# Reading an antibody interface on an archaeal elongation factor

Our starting design is an antibody Fv set against a transcription elongation factor from Thermoprotei.

Target: MGKVFLVGDSLGRRRRGRRIRPRPKRKLPEIFQCPRCGEETVSVSKDKKLGVIKVICSNCGLSYQFEPNPYLHPVDYYSRFIDKFEESATGGLSIESKKVST

Starting design: VH: EVKLQESGGGLVQPGGSMKLSCVASGFDISEAWLSWVRQSPEKGLEWVAEIADAILNYATHYAESVKGKFIISRDDSKSRLYLQMNSLRAEDTGIYYCVLRPGDILMQDYWGQGTSVTVSS VL: DIQLTQSPAFMAASPGEKVTITCSVSSSSTGSSVHWYQQKSETSPKPWIYGGNILASGVPVRFSGSGSGTSYSLTISSMEAEDAATYYCQQMRRLTYTFGGGTKLEIK

This is the structural model for those sequences.
Amino acid sequence: MGKVFLVGDSLGRRRRGRRIRPRPKRKLPEIFQCPRCGEETVSVSKDKKLGVIKVICSNCGLSYQFEPNPYLHPVDYYSRFIDKFEESATGGLSIESKKVST
Amino acid sequence: EVKLQESGGGLVQPGGSMKLSCVASGFDISEAWLSWVRQSPEKGLEWVAEIADAILNYATHYAESVKGKFIISRDDSKSRLYLQMNSLRAEDTGIYYCVLRPGDILMQDYWGQGTSVTVSS
Amino acid sequence: DIQLTQSPAFMAASPGEKVTITCSVSSSSTGSSVHWYQQKSETSPKPWIYGGNILASGVPVRFSGSGSGTSYSLTISSMEAEDAATYYCQQMRRLTYTFGGGTKLEIK
Repeated sequence: MGKVFLVGDSLGRRRRGRRIRPRPKRKLPEIFQCPRCGEETVSVSKDKKLGVIKVICSNCGLSYQFEPNPYLHPVDYYSRFIDKFEESATGGLSIESKKVST
Repeated sequence: EVKLQESGGGLVQPGGSMKLSCVASGFDISEAWLSWVRQSPEKGLEWVAEIADAILNYATHYAESVKGKFIISRDDSKSRLYLQMNSLRAEDTGIYYCVLRPGDILMQDYWGQGTSVTVSS
Repeated sequence: DIQLTQSPAFMAASPGEKVTITCSVSSSSTGSSVHWYQQKSETSPKPWIYGGNILASGVPVRFSGSGSGTSYSLTISSMEAEDAATYYCQQMRRLTYTFGGGTKLEIK
């Protein structure tokens, strides 16, 4: 970095300190902390093919699916995701592997 | 029962190449992230590489020590994970484990038994 | 770079003793991001404790994990001969998936 904008400069992005052509602000997606890996990489999205809400960590792959509820916001699904993670932590429970059908 | 079996290890000369394979059974690997971890007496356990599932567009990540030399890949239809290892050096010697990390919050990770790789003249 | 330092590197415990193994992380982490593995001679590492306190399948309830910030521990409430093994801590951070150097635990 270290670009500087000077009066009359035709290449402002080469100049330090200021953007010449700001773009409209975009709403940032809500990103949450992963309870398994600790990275701020959990996102909540709707999977239109499956008709579910997916909560997924893009760093370690931790995931869960919820039924869509039009009254719930992304943070509500994230809270439920944390509850599910904490349920698996109580009592030292172990989880059986999924059955694979050929 | 989830089982992982590595193969393809052995003796190779410095500068050589080798391809490791891992076959999974008892689990649909399309729903899991996959990785390689190696172990040597001198360095202990070292994570080598990972490859995500389709949801994350099979994104790959590598340890700095193997970047540019190793290529991780997967074939979900054959339930297989691969590691192409190039430009091998003595420090790449070790036991290489296949590791399966399910995405499902309620499932545990699984490790194979390992395949031995020796890089020696 | 996140570094994991395990202490002690070696210890021995009598049957029935409480055992505590520590893992120091060079920067703050959540308990859920630190995991433990058990490895016995000539076998692969086995997942042992996930995150803070999730025991892997088949792990006896005498094992527990705890910690926060930069200090984490694995505890055996009452040592048994079968617990002799090497224990590794691990942190799952992007591009810095690192393991501790291990703690070798023997029965006396």

H: and L: mark the binder's heavy and light chains, numbered sequentially rather than by an antibody scheme; unprefixed residues are the target's. Every structure here is a prediction, and each effect comes from comparing modelled interfaces, with nothing measured.

The light chain lies along the target's P35–E39 loop, where L:R93 forms a salt bridge with E39. H:W33 covers S58–G61, H:G103 and H:I105 pair with the backbone of strand residue S63, and L:I54 rests on helix residues F85 and A89. Each mutant is built on the running best and compared with it.

## 1. H:G103L/H:D109E

What happens when two CDR-H3 side chains grow?

Result: The pair is expected to reduce affinity, so the start remains the running best. H:G103 bonds to S63 through its backbone, while H:D109 only grazes R36. Leucine may crowd the strand pairing, but the mutant has no reliable pose in which to check.

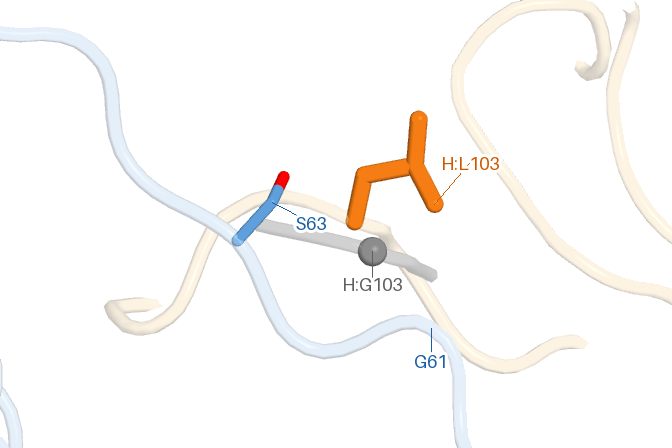
H:G103L near G61 and S63, with the old side chain gray, the new one orange and target residues blue, as in all close-ups. Throughout, dashed lines are the polar contacts of just the one model drawn; only those that persist from model to model count as bonds in the text.

## 2. L:S33N/L:I54Y

How do an asparagine in CDR-L1 and a tyrosine in CDR-L2 fare?

Result: They are expected to enhance affinity, and both carry forward. L:N33 trades serine's backbone bond with R36 for a hydrogen bond to the P35 backbone, and lies against G38 as well as C37. L:Y54 keeps F85 and A89, where an aromatic ring plausibly offers more surface. Either edit could be responsible.

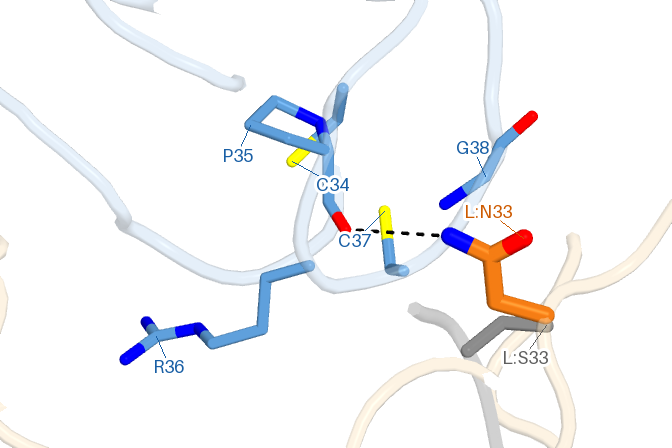
L:S33N beside target residues C34 through G38.

## 3. H:A52K/H:I55D

Does CDR-H2 benefit from two new charges?

Result: This mutant is expected to enhance affinity and becomes the running best. H:D55 gives up isoleucine's packing on I56 for a salt bridge with K54, which may outweigh repulsion from nearby D47. H:K52, like the alanine before it, makes no lasting contact. Elsewhere, L:S32 gains a hydrogen bond to E39, and L:N33 moves its bonding from P35 to C37.

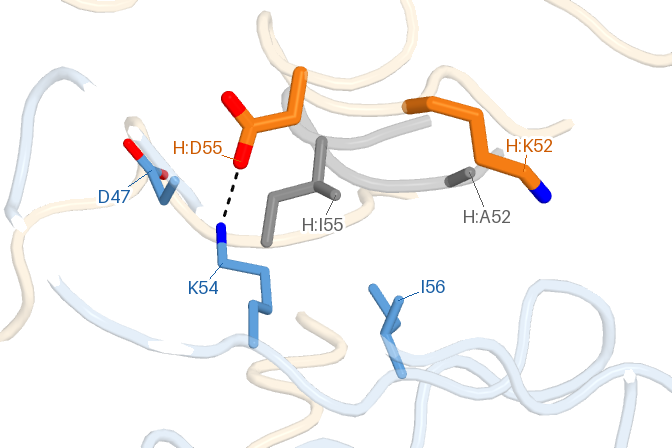
H:I55D and H:A52K with D47, K54 and I56.

## 4. H:Y110G/L:S32R/L:Y97L

What if two tyrosines go and CDR-L1 gains an arginine?

Result: The combination is expected to reduce affinity sharply and is dropped. L:R32 loses serine's bond to E39 and merely brushes the loop, despite the acidic residues there. The binder shifts, L:N33 loses C37, and position L:97 loses its faint touch on N59. H:Y110 has no steady contact, so any cost of glycine there is probably indirect.

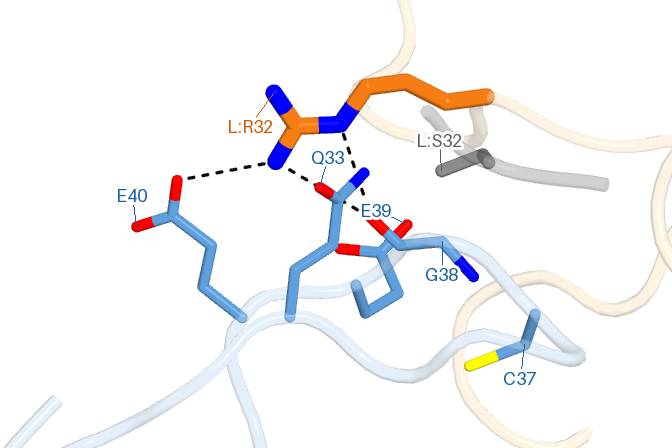
L:S32R near Q33, C37, G38, E39 and E40.

## 5. H:M107Y/L:G31N/L:Y97L

How does L:Y97L behave alongside edits in CDR-H3 and CDR-L1?

Result: Affinity is expected to stay about the same, and the running best stands. Position H:107 remains clear of the target, L:N31 skims the loop much as glycine does, and H:D104 gains a backbone bond to S63. Since L:Y97L is tolerated here, the other two edits are likelier culprits in mutant 4.

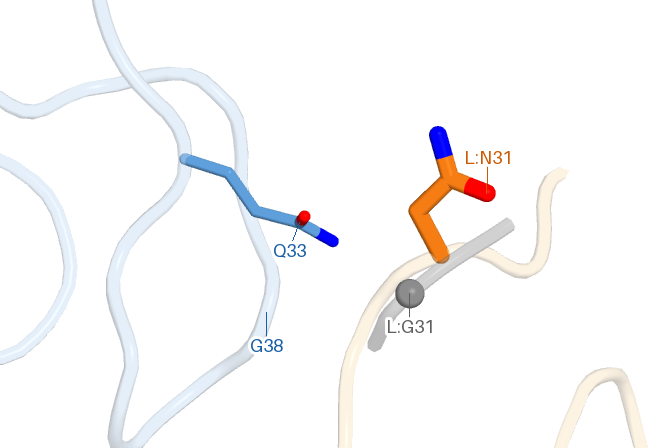
L:G31N with Q33 and G38.

## 6. H:D104T/L:N53S

What follows from placing small hydroxyl side chains in CDR-H3 and CDR-L2?

Result: Together they are expected to reduce affinity greatly, and neither is kept. The model cannot place this mutant with confidence. Beforehand, H:D104 only brushes S63 and L:N53 has no steady partner, so the contacts leave the loss unexplained.

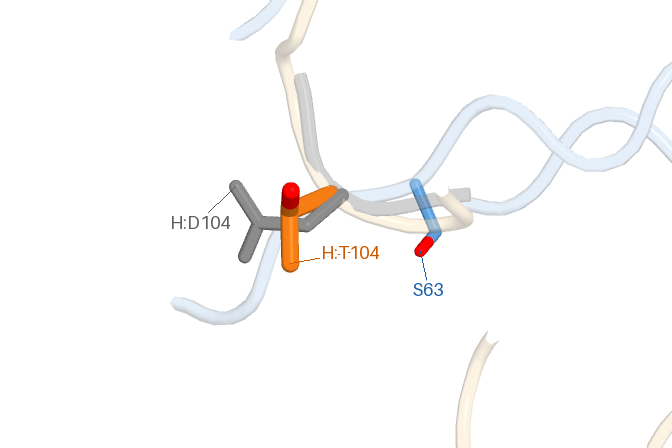
H:D104T beside S63.

## 7. H:D104T/L:S32G/L:L95N

And the same threonine with edits in CDR-L1 and CDR-L3?

Result: This set is expected to enhance affinity, and all three edits stay. L:N95 makes a backbone hydrogen bond to N59, which leucine only grazes. L:G32 gives up the E39 bond, and H:T104 still just brushes S63. In a shifted pose, H:K52 reaches the S58 backbone and H:D55 meets I56. The gain may lie in this reseating around S58 and N59.

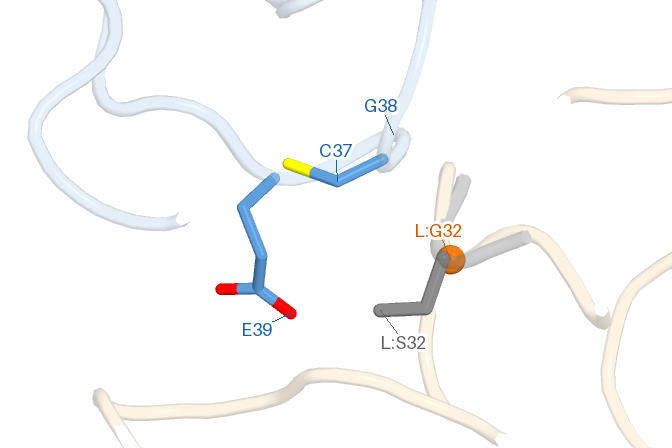
L:S32G with C37, G38 and E39.

## 8. H:W33I/H:L106P/L:N53S

What comes of shrinking CDR-H1's tryptophan, putting proline in CDR-H3 and revisiting L:N53S?

Result: The mutant is expected to enhance affinity and takes over as the running best. H:I33 surrenders most of tryptophan's cover of S58–G61. However, H:P106 packs against F85, S88 and A89, whereas leucine only skims R36; proline may stiffen the loop in a shape that suits the helix. As the binder moves, H:K52 adds a bond to the N59 backbone and H:D55 leaves D47.

L:S53 makes no steady contact. Both edits from mutant 6 now sit in the running best, so their effects appear to depend on context.

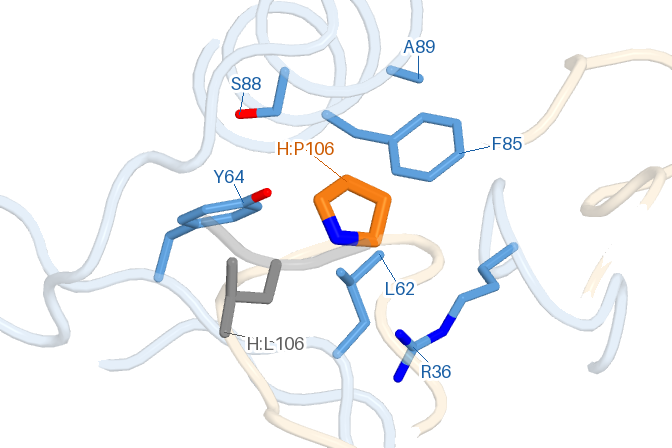
H:L106P with R36, L62, Y64, F85, S88 and A89, the old binder overlaid on the new pose.

## 9. H:D53E/H:G103S/L:N95Y

How does the interface take larger polar residues in CDR-H2, CDR-H3 and CDR-L3?

Result: These edits are expected to reduce affinity substantially and are discarded. L:Y95 keeps the N59 bond and adds packing and a hydrogen bond at S58. H:S103 preserves the S63 pairing, and H:E53 newly brushes I56 and G61. The pose shifts and H:D55 loses I56, but that hardly explains so large a loss. More contacts need not mean a better design.

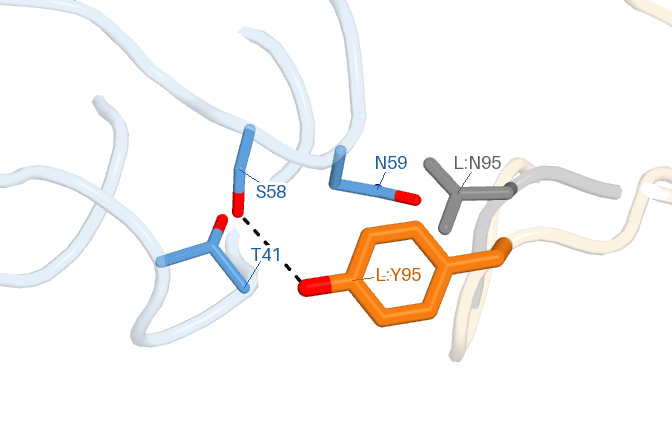
L:N95Y near T41, S58 and N59.

## 10. H:G103V/L:G31S/L:Y97T

What about valine at H:103, with two light-chain hydroxyl residues?

Result: The trio is expected to enhance affinity and is carried forward. H:V103 retains the backbone pairing with S63 and adds packing on G61 and S63. Valine is compact and favors extended backbones, which may suit this strand better than leucine or serine, though none is tested alone. L:S31 still skims the Q33–E39 loop, and L:T97 loses its touch on N59. Nearby, H:I33 settles on G61 and H:M107 on F85.

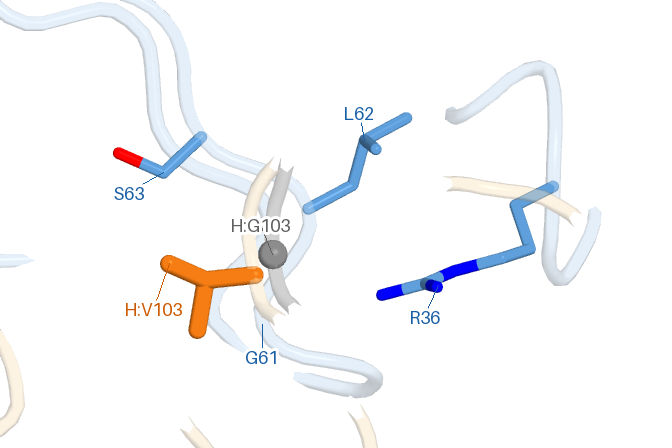
H:G103V with R36, G61, L62 and S63.

## 11. H:L56D/H:T104K/L:N95K

What do charges do in CDR-H2, CDR-H3 and CDR-L3 at once?

Result: They are expected to reduce affinity severely, leaving the running best in place. No dependable pose emerges. In the running best, H:L56 packs on I56 and S58, while H:T104 and L:N95 make backbone bonds to Y64 and N59. Charges at these close contacts may shed water without finding a partner.

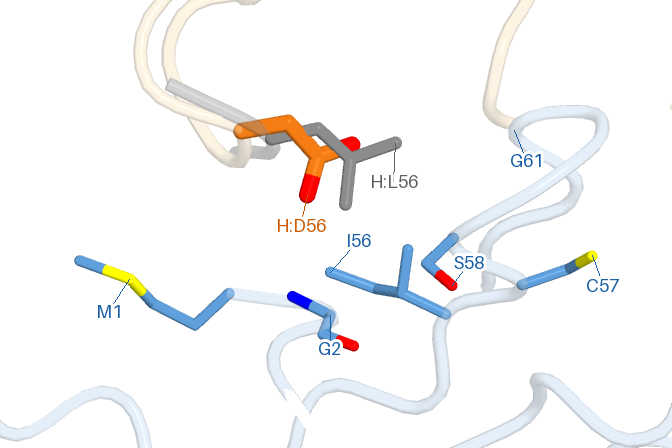
H:L56D, overlaid on the earlier design's pose, with M1, G2, I56, C57, S58 and G61.

## 12. H:D55F/H:V103F

How do two phenylalanines fare against the target's strands?

Result: This mutant is expected to reduce affinity and is set aside. H:F55 still packs on K54 and I56 but cannot form the salt bridge. H:F103 keeps S63 and loses G61, while L:H35 loses its bond to the R36 backbone. The extra bulk apparently does not replace charge pairing and close fit.

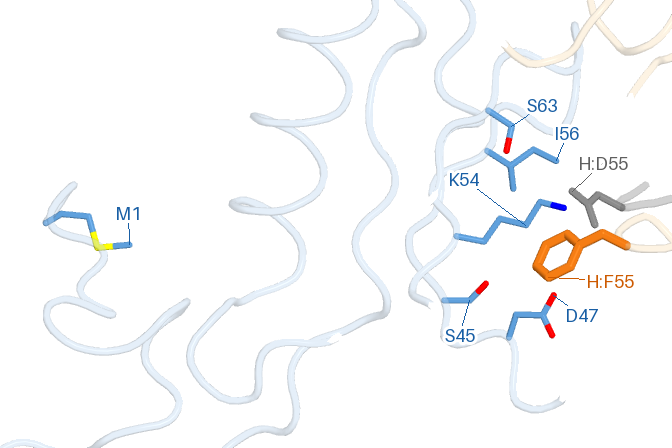
H:D55F among M1, S45, D47, K54, I56 and S63.

## 13. H:E31N/L:S29D/L:V34A

What is the effect of editing CDR-H1 and CDR-L1 together?

Result: Affinity is expected to be essentially unchanged, so the edits are not adopted. None of these positions holds a steady contact before or after. L:H35 again loses its R36 bond, suggesting that this loss alone does not explain mutant 12.

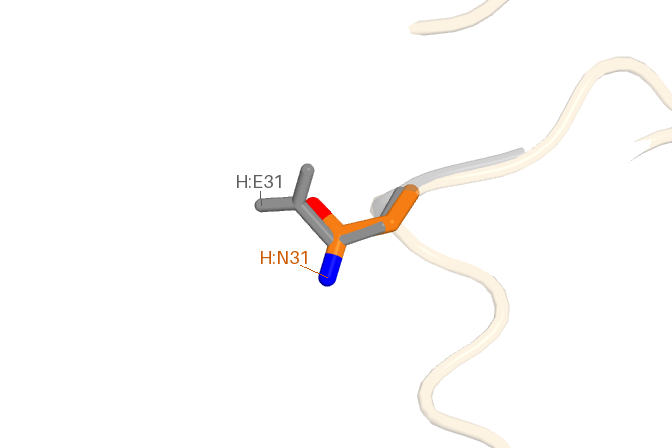
H:E31N, with no target residue near enough to draw.

## 14. H:K52R/H:D55K/H:P106L

What if CDR-H2 becomes more positive and H:106 returns to leucine?

Result: The mutant is expected to reduce affinity steeply and goes no further. H:R52 keeps lysine's bonds to the S58 and N59 backbone. H:K55, however, loses the salt bridge and now shares K54's charge. In a shifted pose, H:L106 gives up proline's helix packing and backbone bond to R36, touching the target's terminal T102 instead. Either loss could account for the decline.

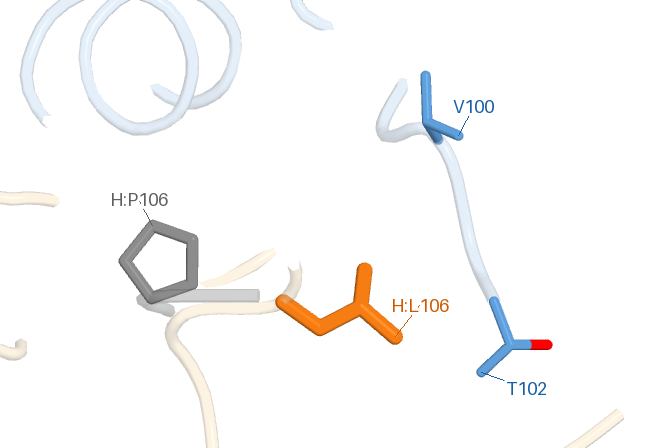
H:P106L with the target's V100 and T102, the old binder overlaid on the new pose.

## 15. H:Q108E/L:G52T

What do a glutamate in CDR-H3 and a threonine in CDR-L2 change?

Result: They are expected to leave affinity roughly where it is and are not retained. Neither position steadily touches the target, before or after. New packing on G38 and F85 by other residues may offset contacts lost at S63 and R36.

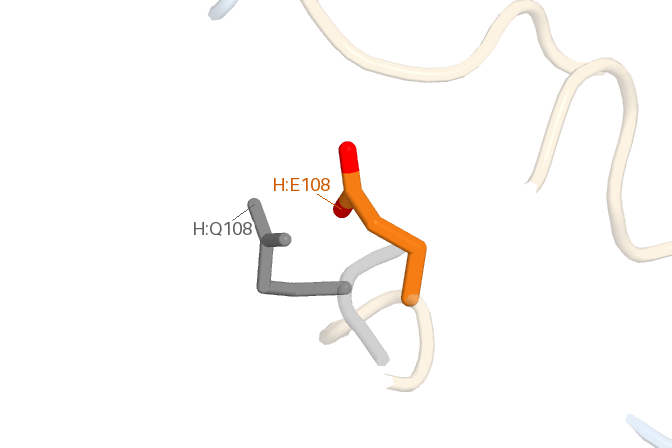
H:Q108E, with no target residue within drawing range.

## What the target wants

The overall best is mutant 10, which also carries the edits of mutants 2, 3, 7 and 8. Its interface is confidently predicted, and it is expected to enhance affinity greatly over the start.

Final design: VH: EVKLQESGGGLVQPGGSMKLSCVASGFDISEAILSWVRQSPEKGLEWVAEIKDADLNYATHYAESVKGKFIISRDDSKSRLYLQMNSLRAEDTGIYYCVLRPVTIPMQDYWGQGTSVTVSS VL: DIQLTQSPAFMAASPGEKVTITCSVSSSSTSGNVHWYQQKSETSPKPWIYGGSYLASGVPVRFSGSGSGTSYSLTISSMEAEDAATYYCQQMRRNTTTFGGGTKLEIK

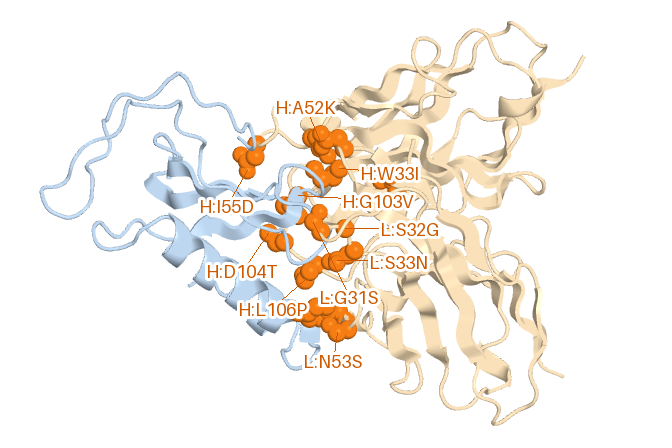
The final complex, with the target pale blue, the binder pale orange and side chains that differ from the start as orange spheres.

Because edits arrive in groups, individual preferences are inferences. Along the strands, the predictions favor an acid at H:55 facing K54, a hydrophobic H:56 against I56, and compact valine at H:103 pairing with S63. On the helix, they favor nonpolar and aromatic cover of F85 and A89 from H:P106, H:M107 and L:Y54.

The target's loops call mainly for hydrogen bonds to exposed backbone: H:K52 at S58 and N59, and L:N33 along P35–C37. L:N95 adds a backbone bond to N59, and L:R93 maintains the salt bridge with E39.

The predictions argue against large side chains at H:103, L:32 and L:95, against replacing H:D55 or H:P106, and against adding charges together at H:56, H:104 and L:95. They favor a close fit with matched charges over added bulk.